Q: The target is a DUF1797 family protein from Limosilactobacillus: MDTDLSQIINRLVAMVDDRHPGVQSRMFNLYGIPLCEVQYFPKNHRFRVEKFRPEQHFEFDKLDLAAIEIYQCLEDFRESF

The starting binder is this nanobody, numbered sequentially: QVQLQESGGGLVQAGSSLRLACAATGSVFGIAIMGWYRQAPGKQRGMVAIILSSGYAVYADSVKGRFTISRDNAKNTVYLQMNSLKPEDTATYYCHAIQLLRIGGRLVNYEYWGQGTQVTVSS

The two are predicted to dock like this:
């Protein structure tokens, strides 16, 4: 059984494993609505999470912290209904 | 390989408290996230609470203020203190863990579930 958190973790692991030399970016949507974007900076091994509703940004040096932030972003939107 | 073993479920009256525990055994290095999910008949499994090894915790809105997740990293055990229980808290509660490892220079993740423990809250 996959959870939303497990799916988020899988996507972040894939970003780290891609070994792409430039900044990588992934969008997270619910119901067709973009809610946040994650960027991975391979040189410093850092993540930036940019939330769109409201606009906020965070930086993390750990994958699990970035994943939790994304998860909270999606859950906050679900619970607003 | 990690094994998760839940304990502490039972049948209680509304307003009562229960404390769930989940012990991780086996190859437990690298368990980054532990948590509790629950599933009632006819519903999808939903998150109750999640905790990082740092102690940072996230809760479902329906349990905030009533439930507290905690973690003993030395024992690889996560706890869920459930206060002011309501009939709608009735569910099978499942322990969940996510392990992050670096194997051969690659980052990999593994997911584990416990067998579940029943919590039944009567009115």
């Amino acid at each position: 059984m996959d959870t939303d958190l497990s799916q988020i973790i899988n996507r972040l692991v894939a970003m780290v494993d891609d070994r792409h030399p430039g900044v990588q970016s992934r969008m997270f949507n619910l119901y067709g609505i973009p809610l946040c974007e994650v960027q991975y900076f391979p040189k410093n091994h850092r993540f930036r999470v940019e939330k769109f509703r409201p606009e906020q940004h965070f930086e993390f040096d750990k994958l699990d912290l970035a994943a939790i932030e994304i998860y909270q972003c999606l859950e906050d939107f679900r619970e607003s209904f | 390989q990690v094994q998760l073993q839940e304990s502490g479920g039972g049948l209680v009256q509304a307003g009562s408290s229960l404390r769930l525990a989940c012990a991780a055994t086996g190859s437990v290095f690298g368990i980054a996230i532990m948590g509790w999910y629950r599933q009632a008949p006819g519903k999808q499994r939903g998150m109750v609470a999640i905790i990082l090894s740092s102690g940072y915790a996230v809760y479902a809105d329906s349990v905030k203020g009533r439930f507290t997740i905690s973690r003993d990293n030395a024992k690889n055990t996560v706890y869920l203190q459930m206060n002011s229980l309501k009939p709608e808290d009735t569910a099978t509660y499942y322990c969940h863990a996510i392990q992050l490892l670096r194997i051969g220079g690659r980052l990999v993740n593994y997911e584990y579930w416990g067998q579940g423990t029943q919590v039944t809250v009567s009115s």

How does it sit?

A: Every structure and outcome here is a computed prediction about the interface, not a measurement. The binder's CDR2 and Ile33 of CDR1 cover target Leu5 and the helical stretch from Asp64 to Gln72. CDR3 follows another target helix from Ser6 to Asp17, while framework residues reach target Met1, Thr3, Tyr71 and Glu79. This design is the initial reference, and a candidate that improves on the reference replaces it.

Q: In CDR3, Arg106 forms a salt bridge with target Asp17. Is lysine in place of Arg106 predicted to be harmful or helpful?

A: Neither; roughly neutral. Lysine only grazes Asp17, and binder Ile33 picks up target Ile9. The salt bridge appears dispensable. The reference stays.

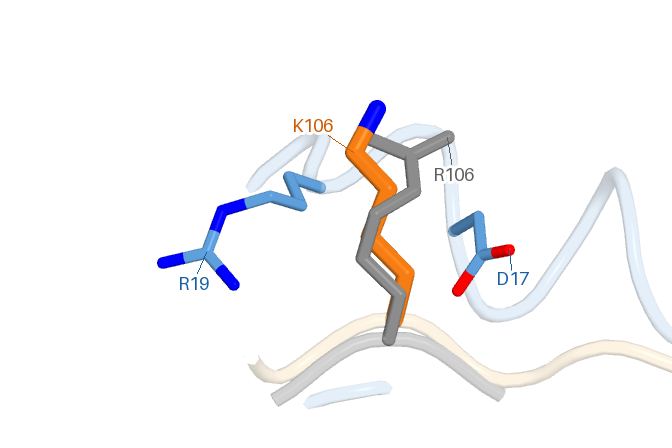
Lysine in place of Arg106 near target Asp17 and Arg19, with the old side chain gray, the new one orange and target residues blue. Dashes in these pictures mark polar contacts in a single prediction; the text goes by what most predictions agree on, which may be fewer bonds.

Q: Val58 in CDR2 rests against target Gln72. Predicted gain, loss or no change from threonine in place of Val58?

A: Loss. Threonine hydrogen-bonds to Gln72, but binder Tyr56 loses its own bond to that residue, and binder Asp61 stops packing against target Glu79. The new hydroxyl may simply compete with a neighbor for the same partner.

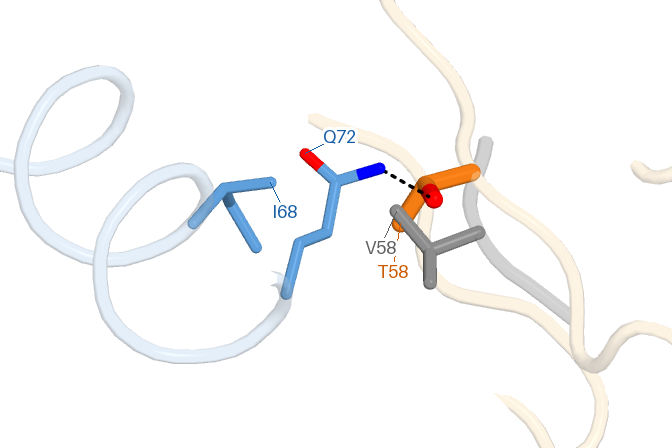
Threonine in place of Val58, with target Ile68 and Gln72.

Q: Leu107 in CDR3 touches target Val13 and Val16, and its backbone bonds to Asp17. With arginine in place of Leu107, is modelled binding tightened or loosened?

A: Seemingly neither, but the binder docks differently. Arginine lies against target Gln72 and Glu75 and forms salt bridges with Asp76 and Glu79. An acidic patch plausibly suits it better than the valines do. The reference is unchanged.

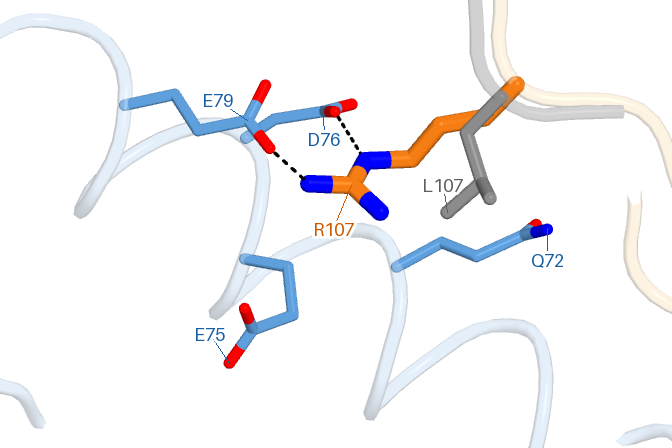
Arginine in place of Leu107 by target Gln72, Glu75, Asp76 and Glu79, with the old binder laid onto the new pose.

Q: Ile33 contacts target Leu5 and Asp64, while Leu52 in CDR2 contacts Asp64, Leu65 and Ile68. Are valine in place of Ile33 and phenylalanine in place of Leu52 expected to harm or help?

A: They harm it greatly, leaving no reliable predicted complex. A ring at 52 may crowd the helix, or valine may underfill its site; the two effects cannot be separated.

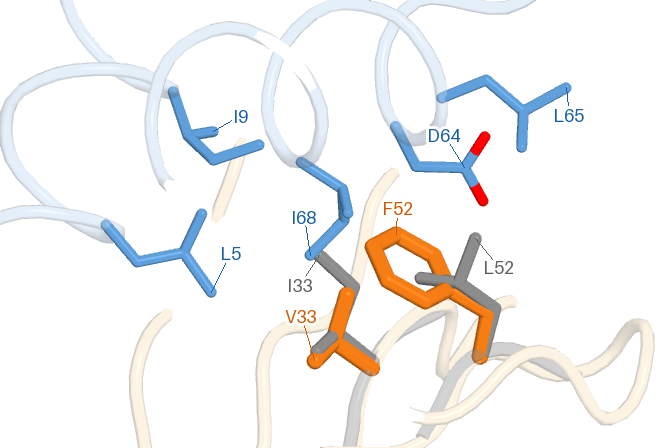
Valine at 33 and phenylalanine at 52, laid onto the earlier pose by target Leu5, Asp64, Leu65 and Ile68.

Q: Ile50 in CDR2 sits against target Leu5 and Tyr71. Computed gain, loss or no change from leucine in place of Ile50?

A: A large loss, with no trustworthy docking. Leucine is equally large and hydrophobic but branches farther from the backbone, so this position probably depends on exact shape.

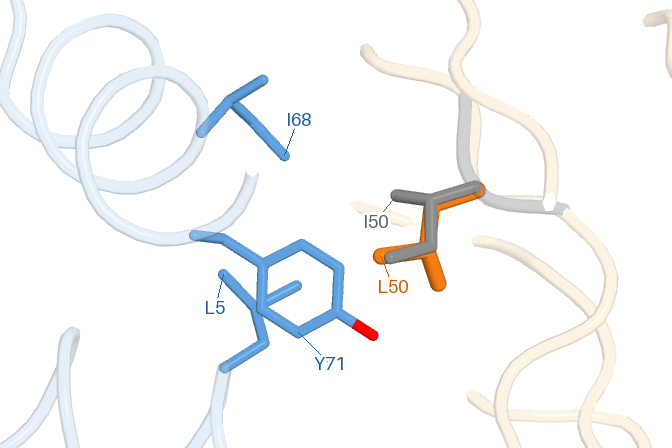
Leucine in place of Ile50, laid onto the earlier pose by target Leu5, Ile68 and Tyr71.

Q: Leu52 lies on target Asp64, Leu65 and Ile68; Tyr56 touches Ile68 and bonds to Gln72; Leu100 brushes Ile9, Val13 and Leu63. With methionine in place of Leu52, phenylalanine in place of Tyr56 and tyrosine in place of Leu100, is predicted binding tightened or loosened?

A: Much loosened, by the look of it, and the binder's placement becomes uncertain. Phenylalanine lacks the hydroxyl that bonded to Gln72, but any of these mutations could be responsible.

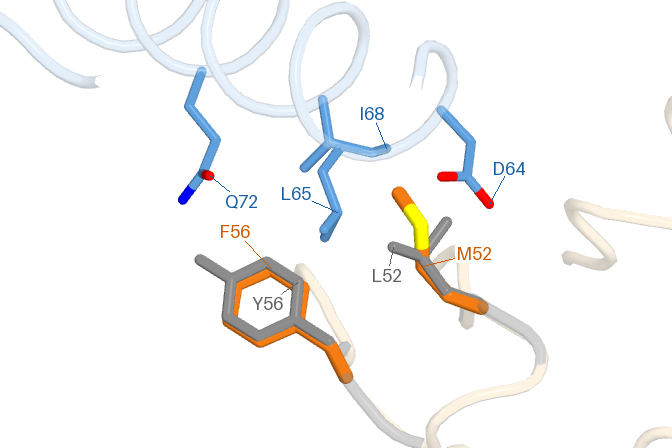
Methionine at 52 and phenylalanine at 56, laid onto the earlier pose by target Asp64, Leu65, Ile68 and Gln72.

Q: Ile50 meets target Leu5 and Tyr71, and Val58 meets Gln72. Are tyrosine in place of Ile50 and aspartate in place of Val58 harmful or helpful in the prediction?

A: Very harmful; no dependable pose emerges. Tyrosine may not fit where even leucine is poorly tolerated, and aspartate brings negative charge toward an already acidic helix.

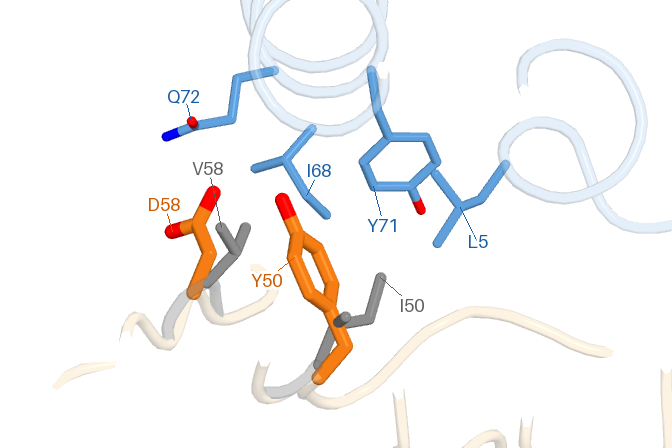
Tyrosine at 50 and aspartate at 58, laid onto the earlier pose by target Leu5, Ile68, Tyr71 and Gln72.

Q: Ile33 rests on target Leu5 and Asp64, and Leu100 skims Ile9, Val13 and Leu63. Predicted gain, loss or no change from leucine in place of Ile33 and threonine in place of Leu100?

A: A large loss, without a credible complex. Altered branching at 33 could disturb the fit, though the smaller, more polar residue at 100 may also matter.

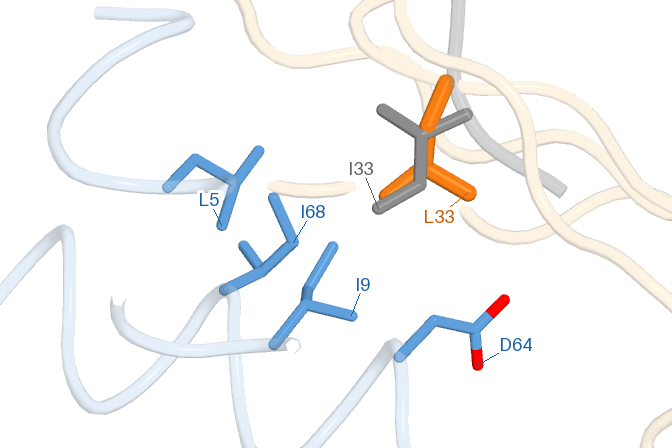
Leucine in place of Ile33, with target Leu5, Ile9, Asp64 and Ile68.

Q: Tyr56 touches target Ile68 and bonds to Gln72. Asn109 in CDR3 touches Ile9 and Val13 and bonds to Asn10. With glutamate in place of Tyr56 and isoleucine in place of Asn109, is computed binding tightened or loosened?

A: Sharply loosened, it seems, with no convincing arrangement. Glutamate may be repelled by target Glu69, and isoleucine's side chain cannot hydrogen-bond to Asn10. Either could contribute.

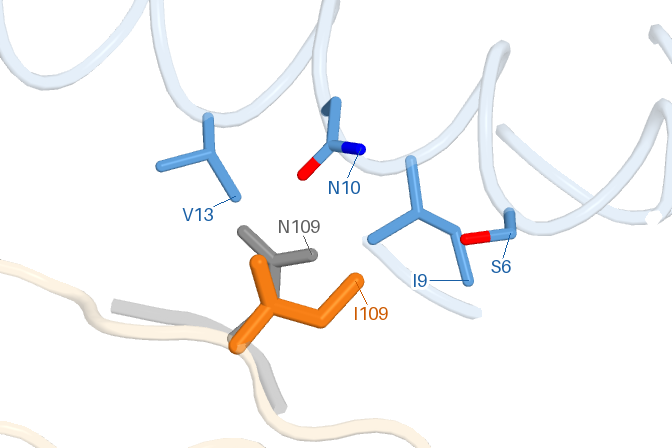
Isoleucine in place of Asn109, with target Ser6, Ile9, Asn10 and Val13.

Q: Tyr56 and Val58 both contact target Gln72, and Tyr56 also reaches Ile68. Are isoleucine in place of Tyr56 and glycine in place of Val58 predicted to harm or help?

A: They do severe harm, and the docking is unreliable. Together they remove a hydrogen-bonding group and much side-chain surface, probably leaving this helix poorly covered.

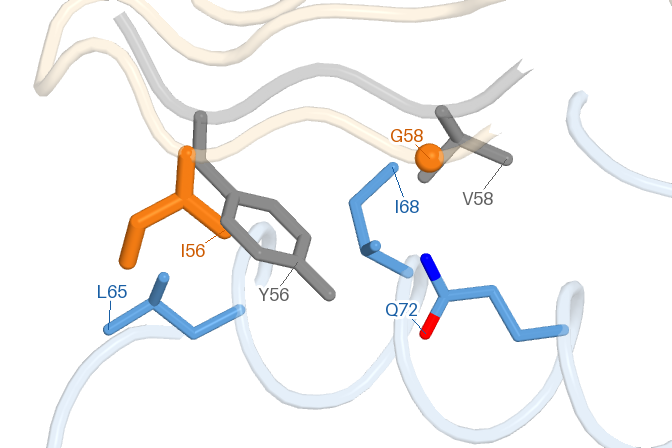
Isoleucine at 56 and glycine at 58, with target Leu65, Ile68 and Gln72.

Q: Leu52 presses on target Asp64, Leu65 and Ile68. Modelled gain, loss or no change from alanine in place of Leu52?

A: Gain, and this candidate becomes the reference. Alanine hardly reaches those residues, but binder Ile33 now packs against Ile68, and Tyr56 adds contact with Leu65 and a hydrogen bond to target Glu69. Binder Arg106 loses its salt bridge. Leucine seems to have kept its neighbors from settling onto the helix.

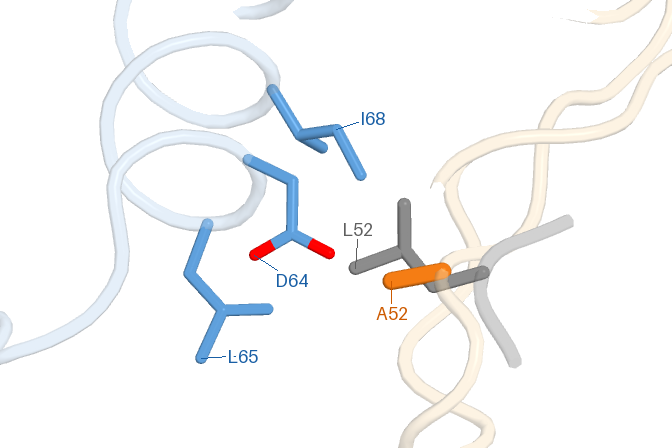
Alanine in place of Leu52, with target Asp64, Leu65 and Ile68.

Q: Ala52 only skims that helix, while Asn109 touches target Ile9 and Val13 and bonds to Asn10. With threonine in place of Ala52 and serine in place of Asn109, is predicted binding tightened or loosened?

A: Loosened, by the look of it. Threonine packs against Leu65, serine retains only the Asn10 bond, and binder Arg106 nears the similarly charged target Arg19. Renewed bulk at 52 is a plausible but unisolated cause.

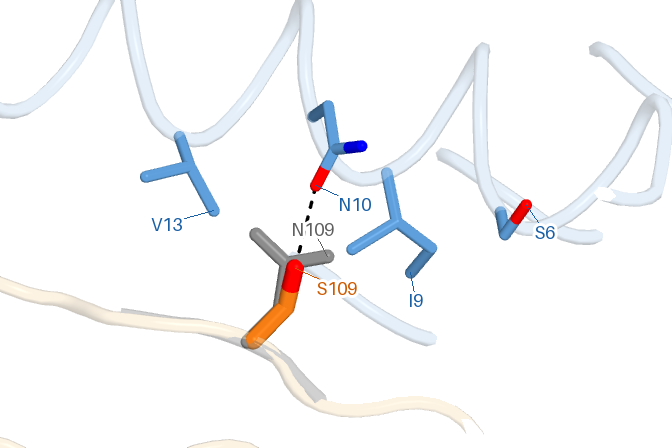
Serine in place of Asn109, with target Ser6, Ile9, Asn10 and Val13.

Q: Ile33 now touches target Leu5, Asp64 and Ile68. Is tyrosine in place of Ile33 expected to be harmful or helpful?

A: Harmful. Tyrosine keeps those contacts, adds Ile9 and bonds to the backbone of Asp64. However, binder Tyr56 leaves Leu65, Leu107 loses its backbone bond to Asp17, and Arg106 approaches target Arg19. The ring apparently gains locally while displacing other parts of the interface.

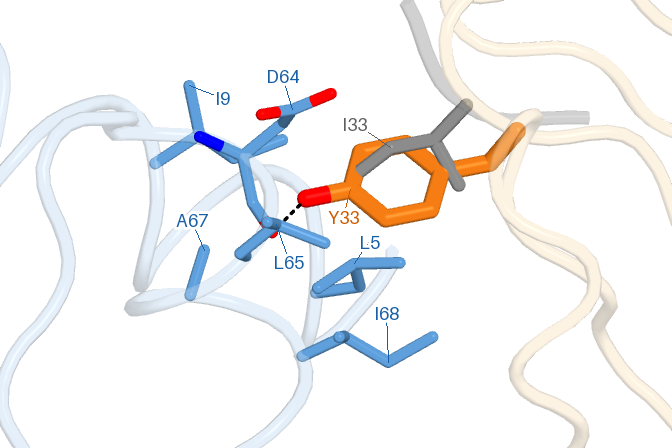
Tyrosine in place of Ile33, with target Leu5, Ile9, Asp64 and Ile68.

Q: Tyr56 covers target Leu65 and Ile68 and bonds to Glu69 and Gln72; Asn109 meets Ile9, Asn10 and Val13. Predicted gain, loss or no change from leucine in place of Tyr56 and serine in place of Asn109?

A: Loss. Leucine keeps only Leu65, serine keeps only Asn10, and binder Ile50 and Val58 come off Ile68. The missing hydrogen bonds at 56 are a likely cost, although serine may share the blame.

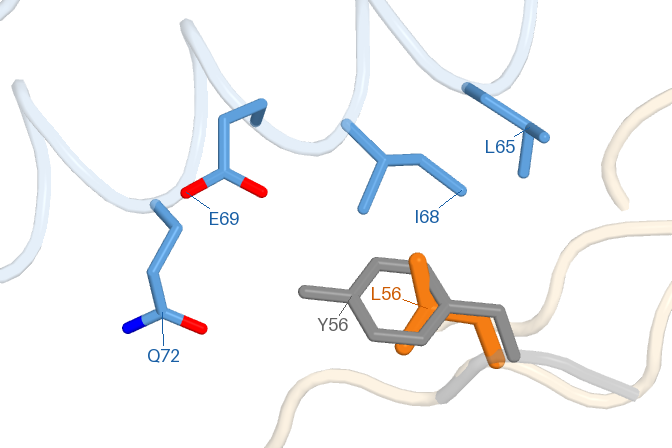
Leucine in place of Tyr56, with target Leu65, Ile68, Glu69 and Gln72.

Q: In CDR3, Gly105 grazes target Arg19, and Glu111 bonds to Thr3 and Ser6 near the similarly charged Asp2. With aspartate in place of Gly105 and histidine in place of Glu111, is modelled binding tightened or loosened?

A: Loosened, it appears. Aspartate forms a salt bridge with Arg19, and histidine holds Ser6 but not Thr3. CDR2 also loses packing against target Leu65 and Ile68. Those losses seem to outweigh the more favorable charges.

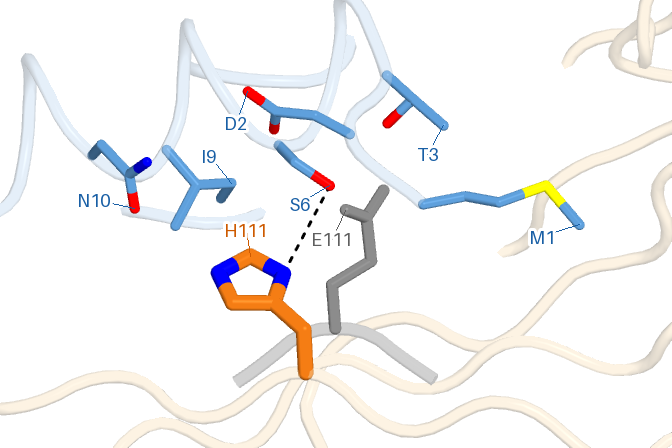
Histidine in place of Glu111, with target Asp2, Thr3 and Ser6.

Q: Tyr56 spans target Leu65, Ile68, Glu69 and Gln72, while Arg106 now scarcely reaches Asp17. Are arginine in place of Tyr56 and leucine in place of Arg106 computed to be harmful or helpful?

A: Helpful, and both enter the reference. Arginine forms a salt bridge with Glu69 and keeps the Gln72 bond, while leucine packs against Asp17. Binder Ile50 and Val58 lose Ile68. Positive charge plausibly suits 56 better than 106, which is near target Arg19, but neither mutation can be credited alone.

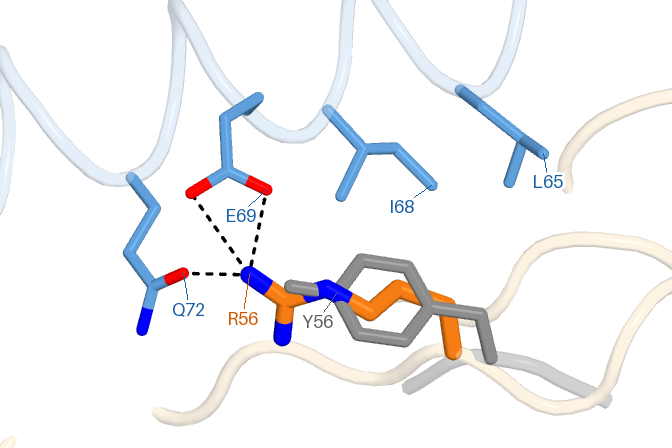
Arginine in place of Tyr56, with target Leu65, Ile68, Glu69 and Gln72.

Q: In CDR3, Arg102 brushes target Val16, and Gly104 has no lasting contact. Predicted gain, loss or no change from isoleucine in place of Arg102 and glutamine in place of Gly104?

A: Essentially no change, so the reference stands. Neither new residue consistently touches the target, and binder Arg45 leaves target Met1. These loop positions appear peripheral.

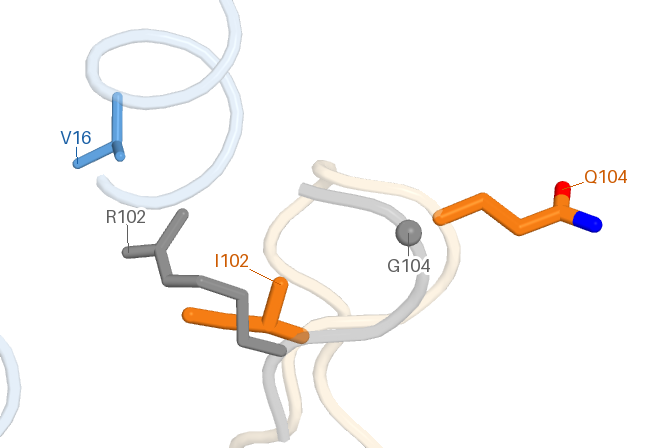
Isoleucine at 102 and glutamine at 104, with target Val16.

Q: Val58 touches target Tyr71 and Gln72, Val108 has no persistent contact, and Asn109 meets Ile9, Asn10 and Val13. With leucine in place of Val58, tyrosine in place of Val108 and serine in place of Asn109, is predicted binding tightened or loosened?

A: Tightened, by the look of it, making this the reference. Leucine keeps both partners, tyrosine makes no regular target contact, and serine bonds to Asn10. Binder Arg56 gains target Leu65, while Arg45 leaves Met1. Leucine may fill its site better, but the contacts do not clearly explain the gain. Serine also appears in losing candidates, so its contribution is unresolved.

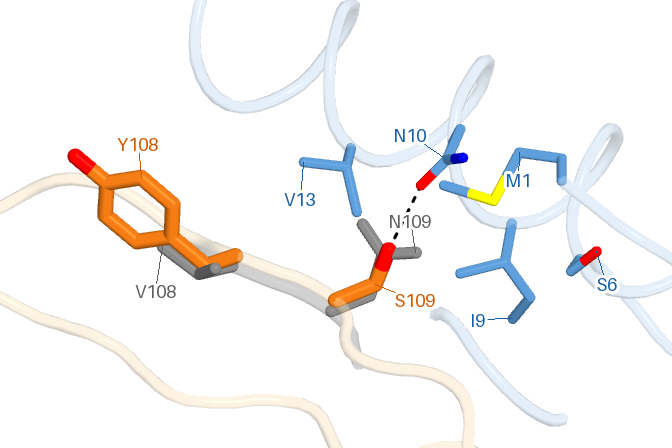
Serine at 109 and tyrosine at 108, with target Ser6, Ile9, Asn10 and Val13.

Q: Which design is best overall?

A: That reference, which is predicted to bind far better than the start, with a confidently modelled interface. It carries Ala52, Arg56, Leu58, Leu106, Tyr108 and Ser109.

Its sequence is: QVQLQESGGGLVQAGSSLRLACAATGSVFGIAIMGWYRQAPGKQRGMVAIIASSGRALYADSVKGRFTISRDNAKNTVYLQMNSLKPEDTATYYCHAIQLLRIGGLLYSYEYWGQGTQVTVSS

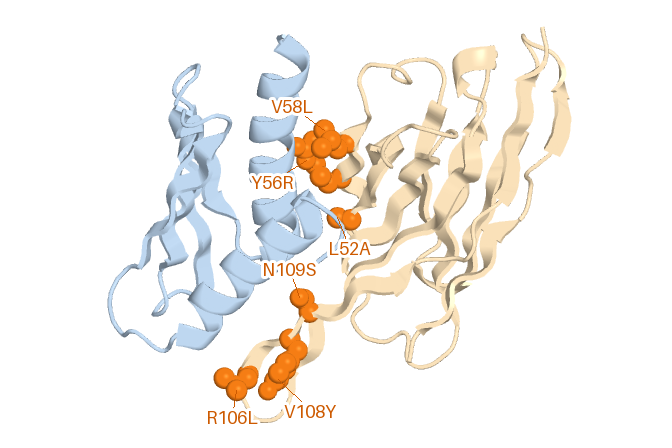
The whole final complex, with the target pale blue, the binder pale orange and side chains that differ from the start as orange spheres.

Q: What does this target want from a binder?

A: The predictions favor a closely fitted hydrophobic center, with binder Ile33 and Ile50 against target Leu5, Ile68 and Tyr71, and a very small residue at 52 that lets its neighbors approach. Position 56 appears to want a long hydrogen-bond donor, such as arginine, for target Glu69 and Gln72, and 58 a nonpolar side chain.

In CDR3, they favor hydrophobic Ile98 and Leu107 along target Ile9, Val13 and Val16, a small polar residue at 109 for target Asn10, and Glu111 bonding to target Thr3 and Ser6. Position 106 needs no charge, and 102 and 104 look permissive.

They argue against reshaping either central isoleucine, bulk at 52, and acidic residues at 56 or 58, although some of that evidence comes from combined mutations. They also disfavor adding a hydrogen bond or salt bridge at the expense of the surrounding fit.